# Minibinder variants against acyl carrier protein

The target was an acyl carrier protein from the Terrabacteria group, a type of small protein that ferries growing acyl chains between enzymes. The site was a patch of helix and adjoining loop, with exposed leucine, valine and phenylalanine side chains set among polar and acidic ones.

Target sequence: MEIENTIKKIMVAYLLPGAQADRIGLDDSLRHVHGLDSLGVVELRVQCEDLFGIRISDRDFLSENFASVRTVAALVRRLLHEAA

Starting minibinder, 94 residues: GPLFDEEDFEEHPGLAPLVPVNDPERRRRLVEFFLRMAEEFGEDPAAVLEKKEARFLERARDAPPRFRRRIRRAFRLLAEESAEVQAEARRARR

Structure prediction before any mutation:
Amino acid sequence: MEIENTIKKIMVAYLLPGAQADRIGLDDSLRHVHGLDSLGVVELRVQCEDLFGIRISDRDFLSENFASVRTVAALVRRLLHEAA
Amino acid sequence: GPLFDEEDFEEHPGLAPLVPVNDPERRRRLVEFFLRMAEEFGEDPAAVLEKKEARFLERARDAPPRFRRRIRRAFRLLAEESAEVQAEARRARR
């Protein structure tokens, strides 16, 4: 909930001009429904690292982990647990 | 000095994604990840950078000219690094 909401705020503020957070479904394809391009995925990664205080490795930087808000949130939760 | 300072980010929070460009190591990593995703998505890196620069400049249309110049410089650095990384990859494949 908090993580997903933060990710949606990143999307609206920086990546998807004109979008509204409450119109981003957790399982929406970020690429195909919301038009997130390759640089947008990198921007999302950078913002997640900074805001959540995590490091996303090359092994974790996979298109499948950045496919939707739900999968990004799952990645963030896993990395926060590993950092603890 | 840095392309953007703390006051720039307070006035223009939309610039926050460009923070890594200030640092050569972070800029290189950003470009490497970007190029990997562009290849996977079947996107032209130069076109993606050009479109993103246009978006940042539009969001900064009311900003002082120095901000707009800094945005253009940031994307020039990204484009130059992108070209360098691609050239290195071509040599490595030989």
């Amino acid at each position: 909930m908090e993580i997903e909401n933060t990710i949606k705020k990143i999307m609206v503020a920086y990546l998807l001009p004109g979008a509204q957070a409450d119109r981003i479904g957790l399982d929406d394809s970020l690429r195909h429904v919301h038009g997130l391009d390759s640089l947008g995925v990198v921007e999302l990664r950078v913002q997640c690292e900074d805001l959540f205080g995590i490091r996303i490795s090359d092994r974790d930087f996979l298109s499948e982990n950045f496919a939707s808000v739900r999968t990004v949130a799952a990645l963030v939760r896993r990395l926060l647990h590993e950092a603890a | 000095g840095p392309l953007f300072d703390e006051e720039d980010f307070e006035e223009h929070p939309g610039l926050a994604p460009l923070v890594p460009v200030n640092d050569p190591e972070r800029r290189r990593r950003l470009v490497e990840f970007f190029l990997r995703m562009a290849e996977e998505f079947g996107e032209d890196p130069a076109a993606v950078l050009e479109k993103k620069e246009a978006r940042f400049l539009e969001r900064a249309r009311d900003a002082p000219p120095r901000f707009r110049r800094r945005i253009r410089r940031a994307f020039r650095l990204l484009a130059e690094e992108s070209a360098e990384v691609q050239a290195e990859a071509r040599r490595a494949r030989r």

All structures and binding outcomes here were predicted by computation, and none came from an assay. Each variant was built on the best design so far, the incumbent, and compared with it.

## Helix 3 and the loop after it

The first variant changed binder leucine 30 to phenylalanine, phenylalanine 34 to serine and methionine 37 to isoleucine. Leu30 had rested on target Val42, Phe34 on target Ser38 and Leu39, and Met37 on target Ser38, Val41 and Phe61. For this variant, predicted binding deteriorated sharply. No reliable bound arrangement emerged. Disrupted nonpolar packing was a plausible cause, though no single substitution could be blamed.

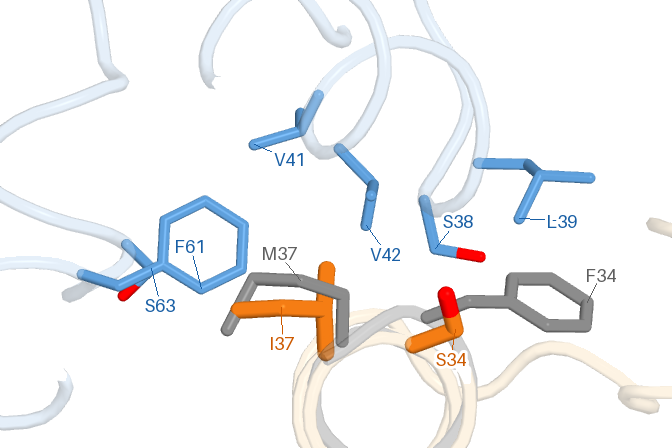
Binder methionine 37 to isoleucine and phenylalanine 34 to serine, old side chains gray and new ones orange, with target Ser38, Leu39, Val41, Val42, Phe61 and Ser63 in blue. Throughout, dashed lines are the polar contacts of just the one model drawn; some don't hold up in repeat predictions, and the text doesn't count them.

Binder glutamate 43 to asparagine altered a loop residue that had lain against target Asp37 and hydrogen-bonded to the backbone and side chain of target Ser38. With this substitution, modelled binding went down steeply. Asn43 still bonded to Ser38, and binder Val48 gained contact with target Leu39, but the packing on Asp37 disappeared. Glutamate's reach may have mattered, as may its charged carboxylate, generally a stronger hydrogen-bond acceptor than an amide.

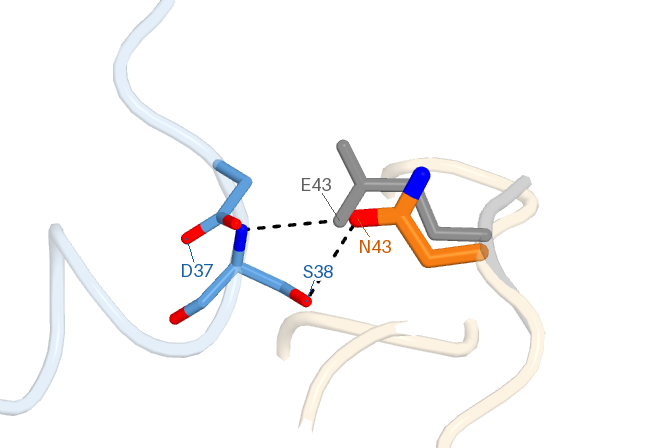
Binder glutamate 43 to asparagine, with target Asp37 and Ser38.

The next variant paired binder glutamate 43 to glutamine, at the same loop contact, with arginine 59 to methionine. Arg59, in helix 4, had hydrogen-bonded to the backbone of target Ala13. The change hurt predicted binding badly. Gln43 kept the bonds to target Ser38 but lost target Asp37, and Met59 found no lasting partner. Glutamine matches glutamate in length, which suggested a need for the carboxylate itself, although losing Arg59 could also have contributed.

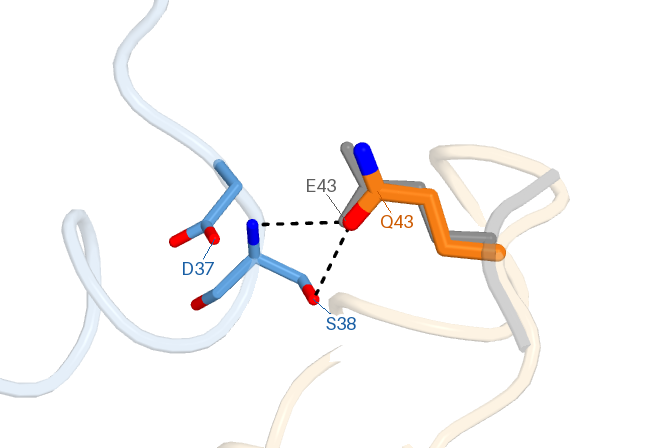
Binder glutamate 43 to glutamine, with target Asp37 and Ser38.

## Helices 2 and 3

Binder proline 17 to threonine came with arginine 29 to aspartate. Pro17 had touched target Tyr14 and Glu43, while Arg29 had sat near the like charges of target Arg45 and Arg55. For this variant, computed binding persisted about unchanged, and the starting design remained the incumbent. Asp29 formed a salt bridge with target Arg45, and Thr17 kept only target Glu43. The effects may have cancelled, or both may have been small.

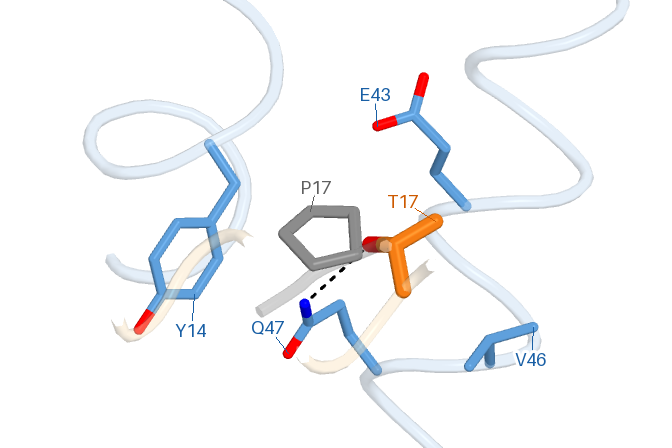
Binder proline 17 to threonine, with target Tyr14, Glu43, Val46 and Gln47.

Binder phenylalanine 33 to arginine replaced a ring that had lain against target Arg45, Asp58 and Phe61. With this substitution, predicted binding went up, and the variant became the incumbent. Arg33 still leaned on Arg45 and Phe61 and made a salt bridge with Asp58, while binder Met37 gained contact with target Leu62. The long side chain apparently preserved the packing and added a charge pair that outweighed any repulsion from Arg45.

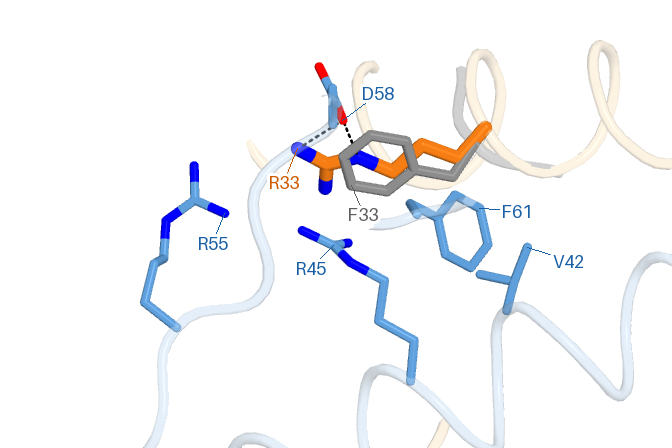
Binder phenylalanine 33 to arginine, with target Val42, Arg45, Arg55, Asp58 and Phe61.

Binder methionine 37 to arginine was combined with phenylalanine 41 to isoleucine. Met37 had contacted target Ser38, Val41, Phe61, Leu62 and Ser63. Phe41 had covered target Arg31, Asp37, Ser38 and Val41, with its backbone hydrogen-bonded to Arg31. The change hurt modelled binding severely, and the binder could not be placed with confidence. A charge in a largely nonpolar spot, the loss of the ring, or both may have been responsible.

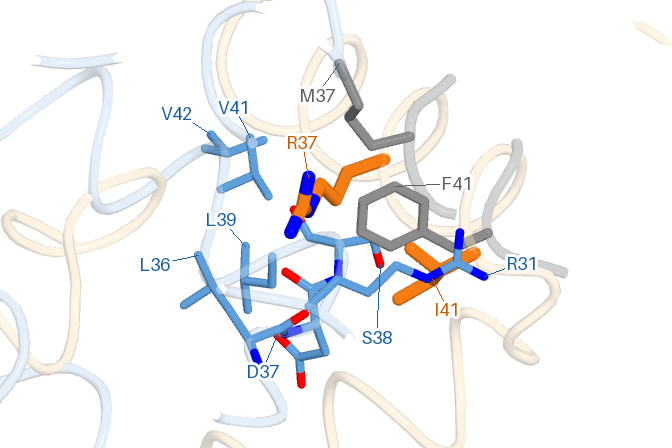
Binder phenylalanine 41 to isoleucine and methionine 37 to arginine, overlaid on the incumbent's pose, with target Arg31, Leu36, Asp37, Ser38, Leu39, Val41 and Val42.

Another variant changed binder proline 17 to threonine, arginine 33 to threonine and glutamate 40 to serine. Pro17 had touched target Glu43, Arg33 had paired with target Asp58, and Glu40 had hydrogen-bonded to target Ser63. For this variant, binding was predicted to deteriorate. Thr17 contacted target Tyr14 and Gln47 and bonded to target Glu43, but Thr33 retained only target Phe61, and Ser40 scarcely reached Ser63. Binder Arg36 left the backbone of Phe61 to pair with Asp58. The shorter helix 3 side chains probably cost more than the new contacts returned.

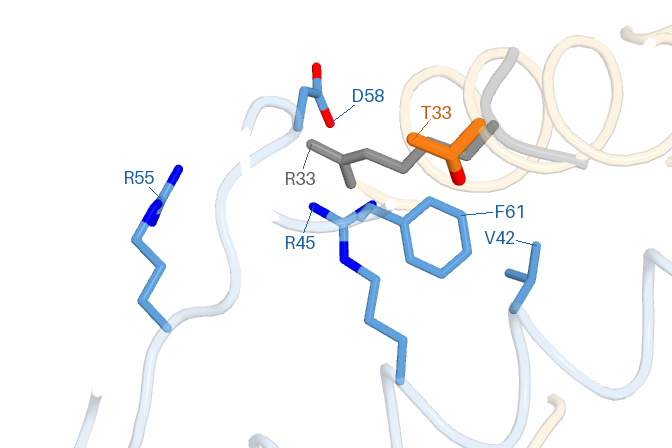
Binder arginine 33 to threonine, with target Val42, Arg45, Arg55, Asp58 and Phe61.

## The loop and helix 4

Binder glutamate 43 to lysine came with arginine 55 to serine. The glutamate had engaged target Asp37 and Ser38, and the arginine had rested on target Pro17. With these substitutions, computed binding went down drastically, leaving no dependable model of the complex. Lysine's charged amine cannot accept hydrogen bonds, which fitted a need for the carboxylate, though the serine's share was unknown.

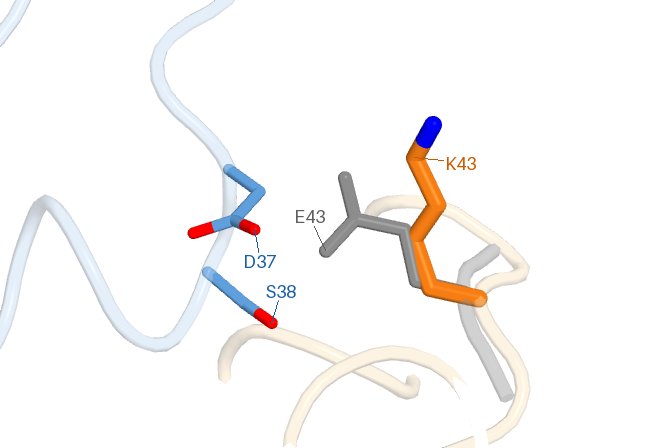
Binder glutamate 43 to lysine, overlaid on the incumbent's pose, with target Asp37 and Ser38.

In binder helix 4, a variant changed valine 48 to threonine, lysine 52 to tyrosine and arginine 59 to tryptophan. Val48 had grazed target Asp37, Ser38 and Leu39. Lys52 had lain on target Leu39 and formed a salt bridge with target Glu43, and Arg59 had bonded to the backbone of target Ala13. The change hurt predicted binding greatly. Thr48 stayed marginal, Tyr52 kept Leu39 and hydrogen-bonded to target Asp37 and the Gly40 backbone, and Trp59 had no stable contact. Binder Lys51 paired with Asp37, but the gains seemingly failed to replace what the original basic residues had supplied.

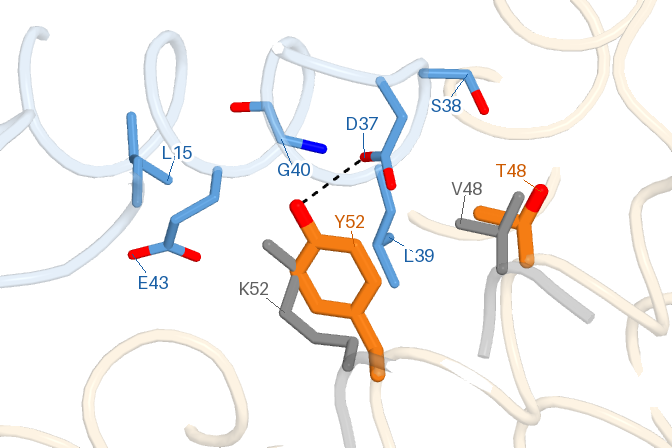
Binder lysine 52 to tyrosine and valine 48 to threonine, with target Leu15, Asp37, Ser38, Leu39, Gly40 and Glu43.

Binder arginine 36 to glutamate was paired with lysine 52 to phenylalanine. Arg36 had touched target Phe61 and bonded to its backbone, while Lys52 had engaged target Leu39 and Glu43. For this variant, modelled binding deteriorated. Glu36 made no lasting contact, and Phe52 lay on target Leu39, Gly40 and Glu43 without the salt bridge. Removing positive charges beside an acidic surface was a likely cause.

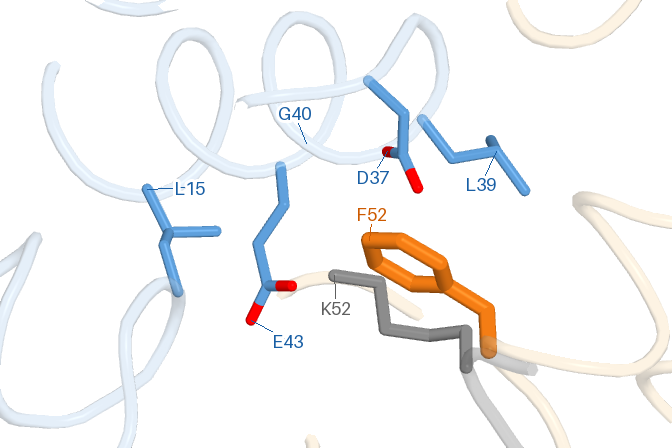
Binder lysine 52 to phenylalanine, with target Leu15, Asp37, Leu39, Gly40 and Glu43.

## Around the target's Ser38 to Gln47 helix

Binder alanine 16 to glutamine accompanied phenylalanine 34 to isoleucine. Ala16 had only brushed target Gln47, and Phe34 had covered target Ser38 and Leu39. With these substitutions, predicted binding went down a long way. Gln16 reached target Val46 and Asp50, while Ile34 sat on target Leu39 and Val42. Binder Pro20 and Leu30 lost their contacts with those valines, so the new side chains may have displaced useful packing.

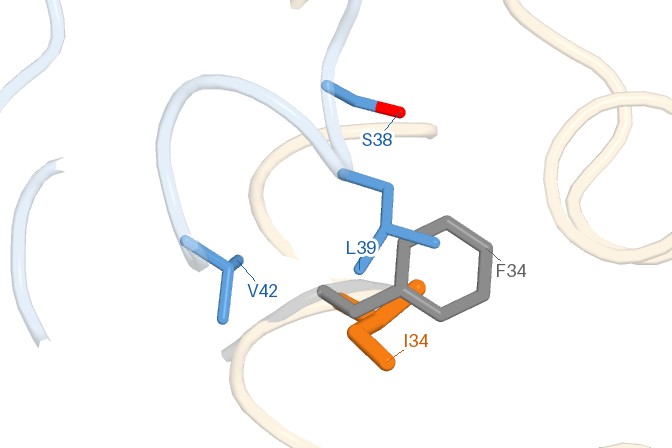
Binder phenylalanine 34 to isoleucine, with target Ser38, Leu39 and Val42.

The next variant changed binder glycine 14 to leucine, alanine 16 to glutamine and lysine 52 to leucine. Gly14 and Ala16 had made glancing contact with target Tyr14 and Gln47 respectively, and Lys52 had engaged target Leu39 and Glu43. The change hurt computed binding heavily, and the complex was too uncertain for its contacts to be read. Added bulk in helix 2 and the missing salt bridge were both possible causes.

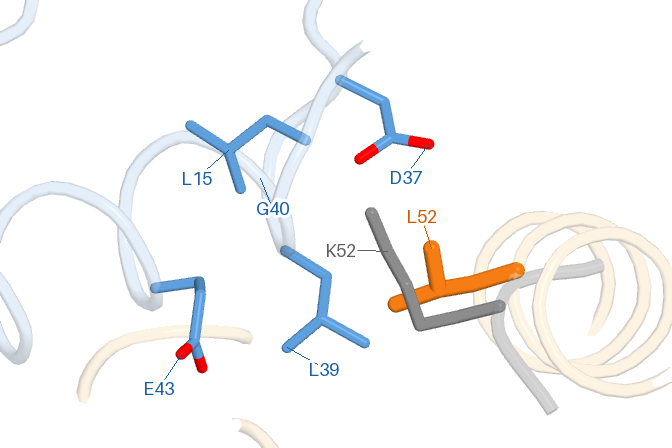
Binder lysine 52 to leucine, with target Leu15, Asp37, Leu39, Gly40 and Glu43.

Binder glutamate 40 to leucine came with phenylalanine 41 to leucine. Glu40 had bonded to target Ser63, and Phe41 had spanned target Arg31, Asp37, Ser38 and Val41. For this variant, expected binding deteriorated greatly, with no convincing placement on the target. Like isoleucine, leucine may have been a poor substitute for a flat ring at position 41, but neither was tested alone.

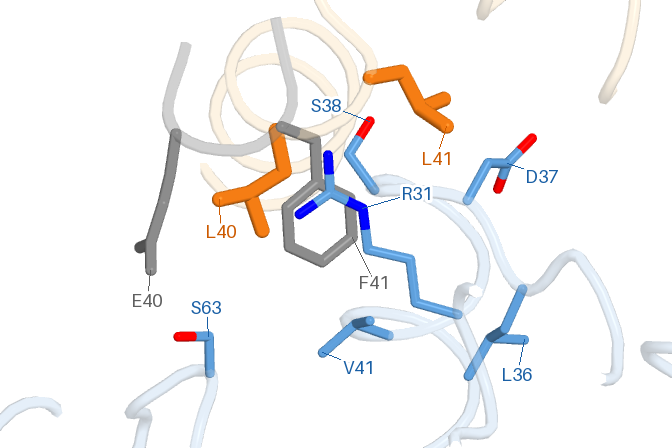
Binder phenylalanine 41 to leucine and glutamate 40 to leucine, overlaid on the incumbent's pose, with target Arg31, Leu36, Asp37, Ser38, Val41 and Ser63.

Binder proline 17 to leucine was combined with arginine 55 to tryptophan. The proline had touched target Glu43, and the arginine target Pro17. With these substitutions, modelled binding went up, making this variant the incumbent. Leu17 reached target Leu39 as well as target Glu43. Trp55 and binder Pro13 settled against target Tyr14, and binder Lys52 bonded to its backbone. Broader nonpolar contact probably helped, though neither substitution was isolated.

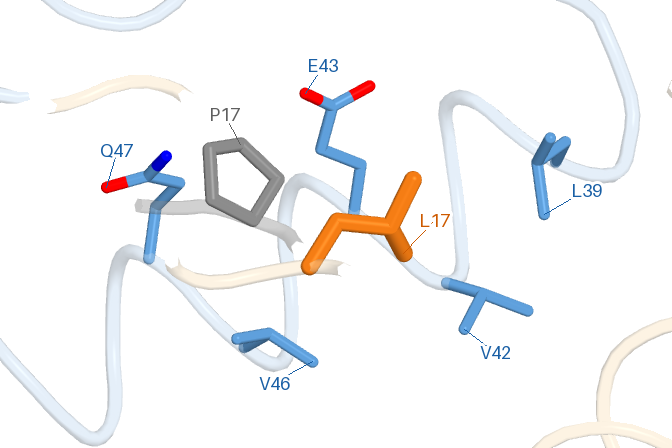
Binder proline 17 to leucine, with target Leu39, Val42, Glu43, Val46 and Gln47.

Another variant changed binder phenylalanine 41 to tyrosine, tryptophan 55 to arginine and glutamate 81 to alanine. Phe41 had covered target Arg31, Asp37, Ser38 and Val41, Trp55 had lain on target Tyr14, and Glu81, in helix 5, had lacked a regular target partner. The change helped predicted binding, and the variant became the incumbent. Tyr41 kept the old ring's contacts, and binder Arg55 returned to target Pro17. Binder Phe56 met target Glu43, the binder Pro13 backbone bonded to target Gln47, and binder Arg59 bonded to the target Tyr14 backbone. The contacts did not reveal which substitution produced the gain.

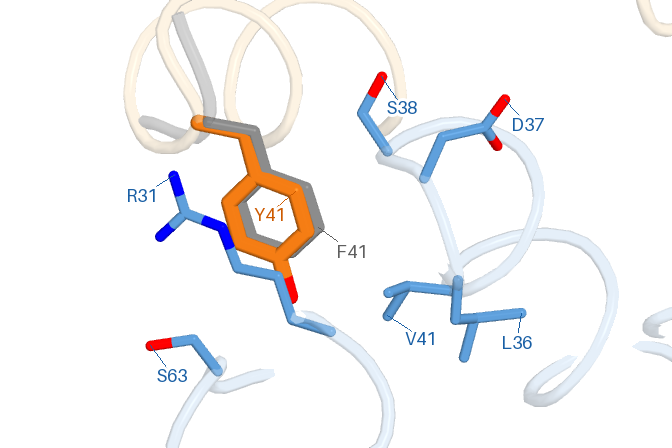
Binder phenylalanine 41 to tyrosine, with target Arg31, Leu36, Asp37, Ser38, Val41 and Ser63.

Binder lysine 52 to arginine was paired with arginine 59 to glutamine. Lys52 had engaged target Leu39 and Glu43, and Arg59 the backbone of target Tyr14. For this variant, binding was predicted to deteriorate. Arg52 kept Leu39 and formed salt bridges with target Asp37 and Glu43, but Gln59 merely skimmed target Pro17. The binder also lost Pro13's hydrogen bond and Phe56's packing. These losses may have outweighed the added charge pairing.

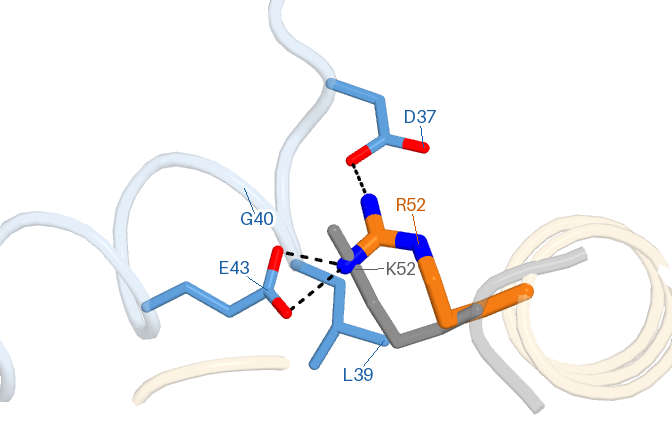
Binder lysine 52 to arginine, with target Asp37, Leu39, Gly40 and Glu43.

## The whole interface

The best design carried proline 17 to leucine, phenylalanine 33 to arginine, phenylalanine 41 to tyrosine and glutamate 81 to alanine. Its predicted binding was far better than the starting design's, and its interface was modelled with confidence.

Final sequence: GPLFDEEDFEEHPGLALLVPVNDPERRRRLVERFLRMAEEYGEDPAAVLEKKEARFLERARDAPPRFRRRIRRAFRLLAEASAEVQAEARRARR

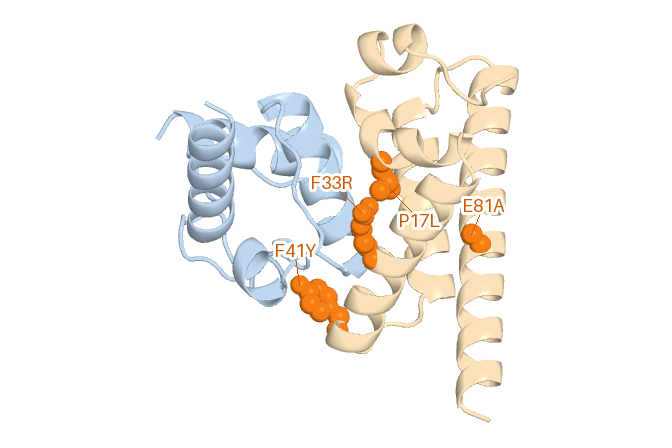
The final complex, with the target pale blue, the binder pale orange and side chains that differ from the start as orange spheres.

The predictions favored a nonpolar face on binder helix 3, with Leu30, Phe34 and Met37 over target Val42, Leu39 and Phe61, and an aromatic ring at binder position 41 against target Arg31 and Val41. Leucine at binder position 17 extended that packing. Single substitutions gave the firmest evidence, supporting glutamate at binder position 43 to bond with target Ser38, and arginine at position 33 to pair with target Asp58. Around these, the best design kept long polar side chains: binder Lys52 for target Glu43, Glu40 for target Ser63, and Arg36 and Arg59 for the target's backbone.

The predictions disfavored variants with an amide or lysine at binder position 43, an aliphatic residue at 41, or a replacement for Phe34, Met37, Lys52 or Arg59. Most of those warnings rested on combined substitutions, so they were less certain for any one position.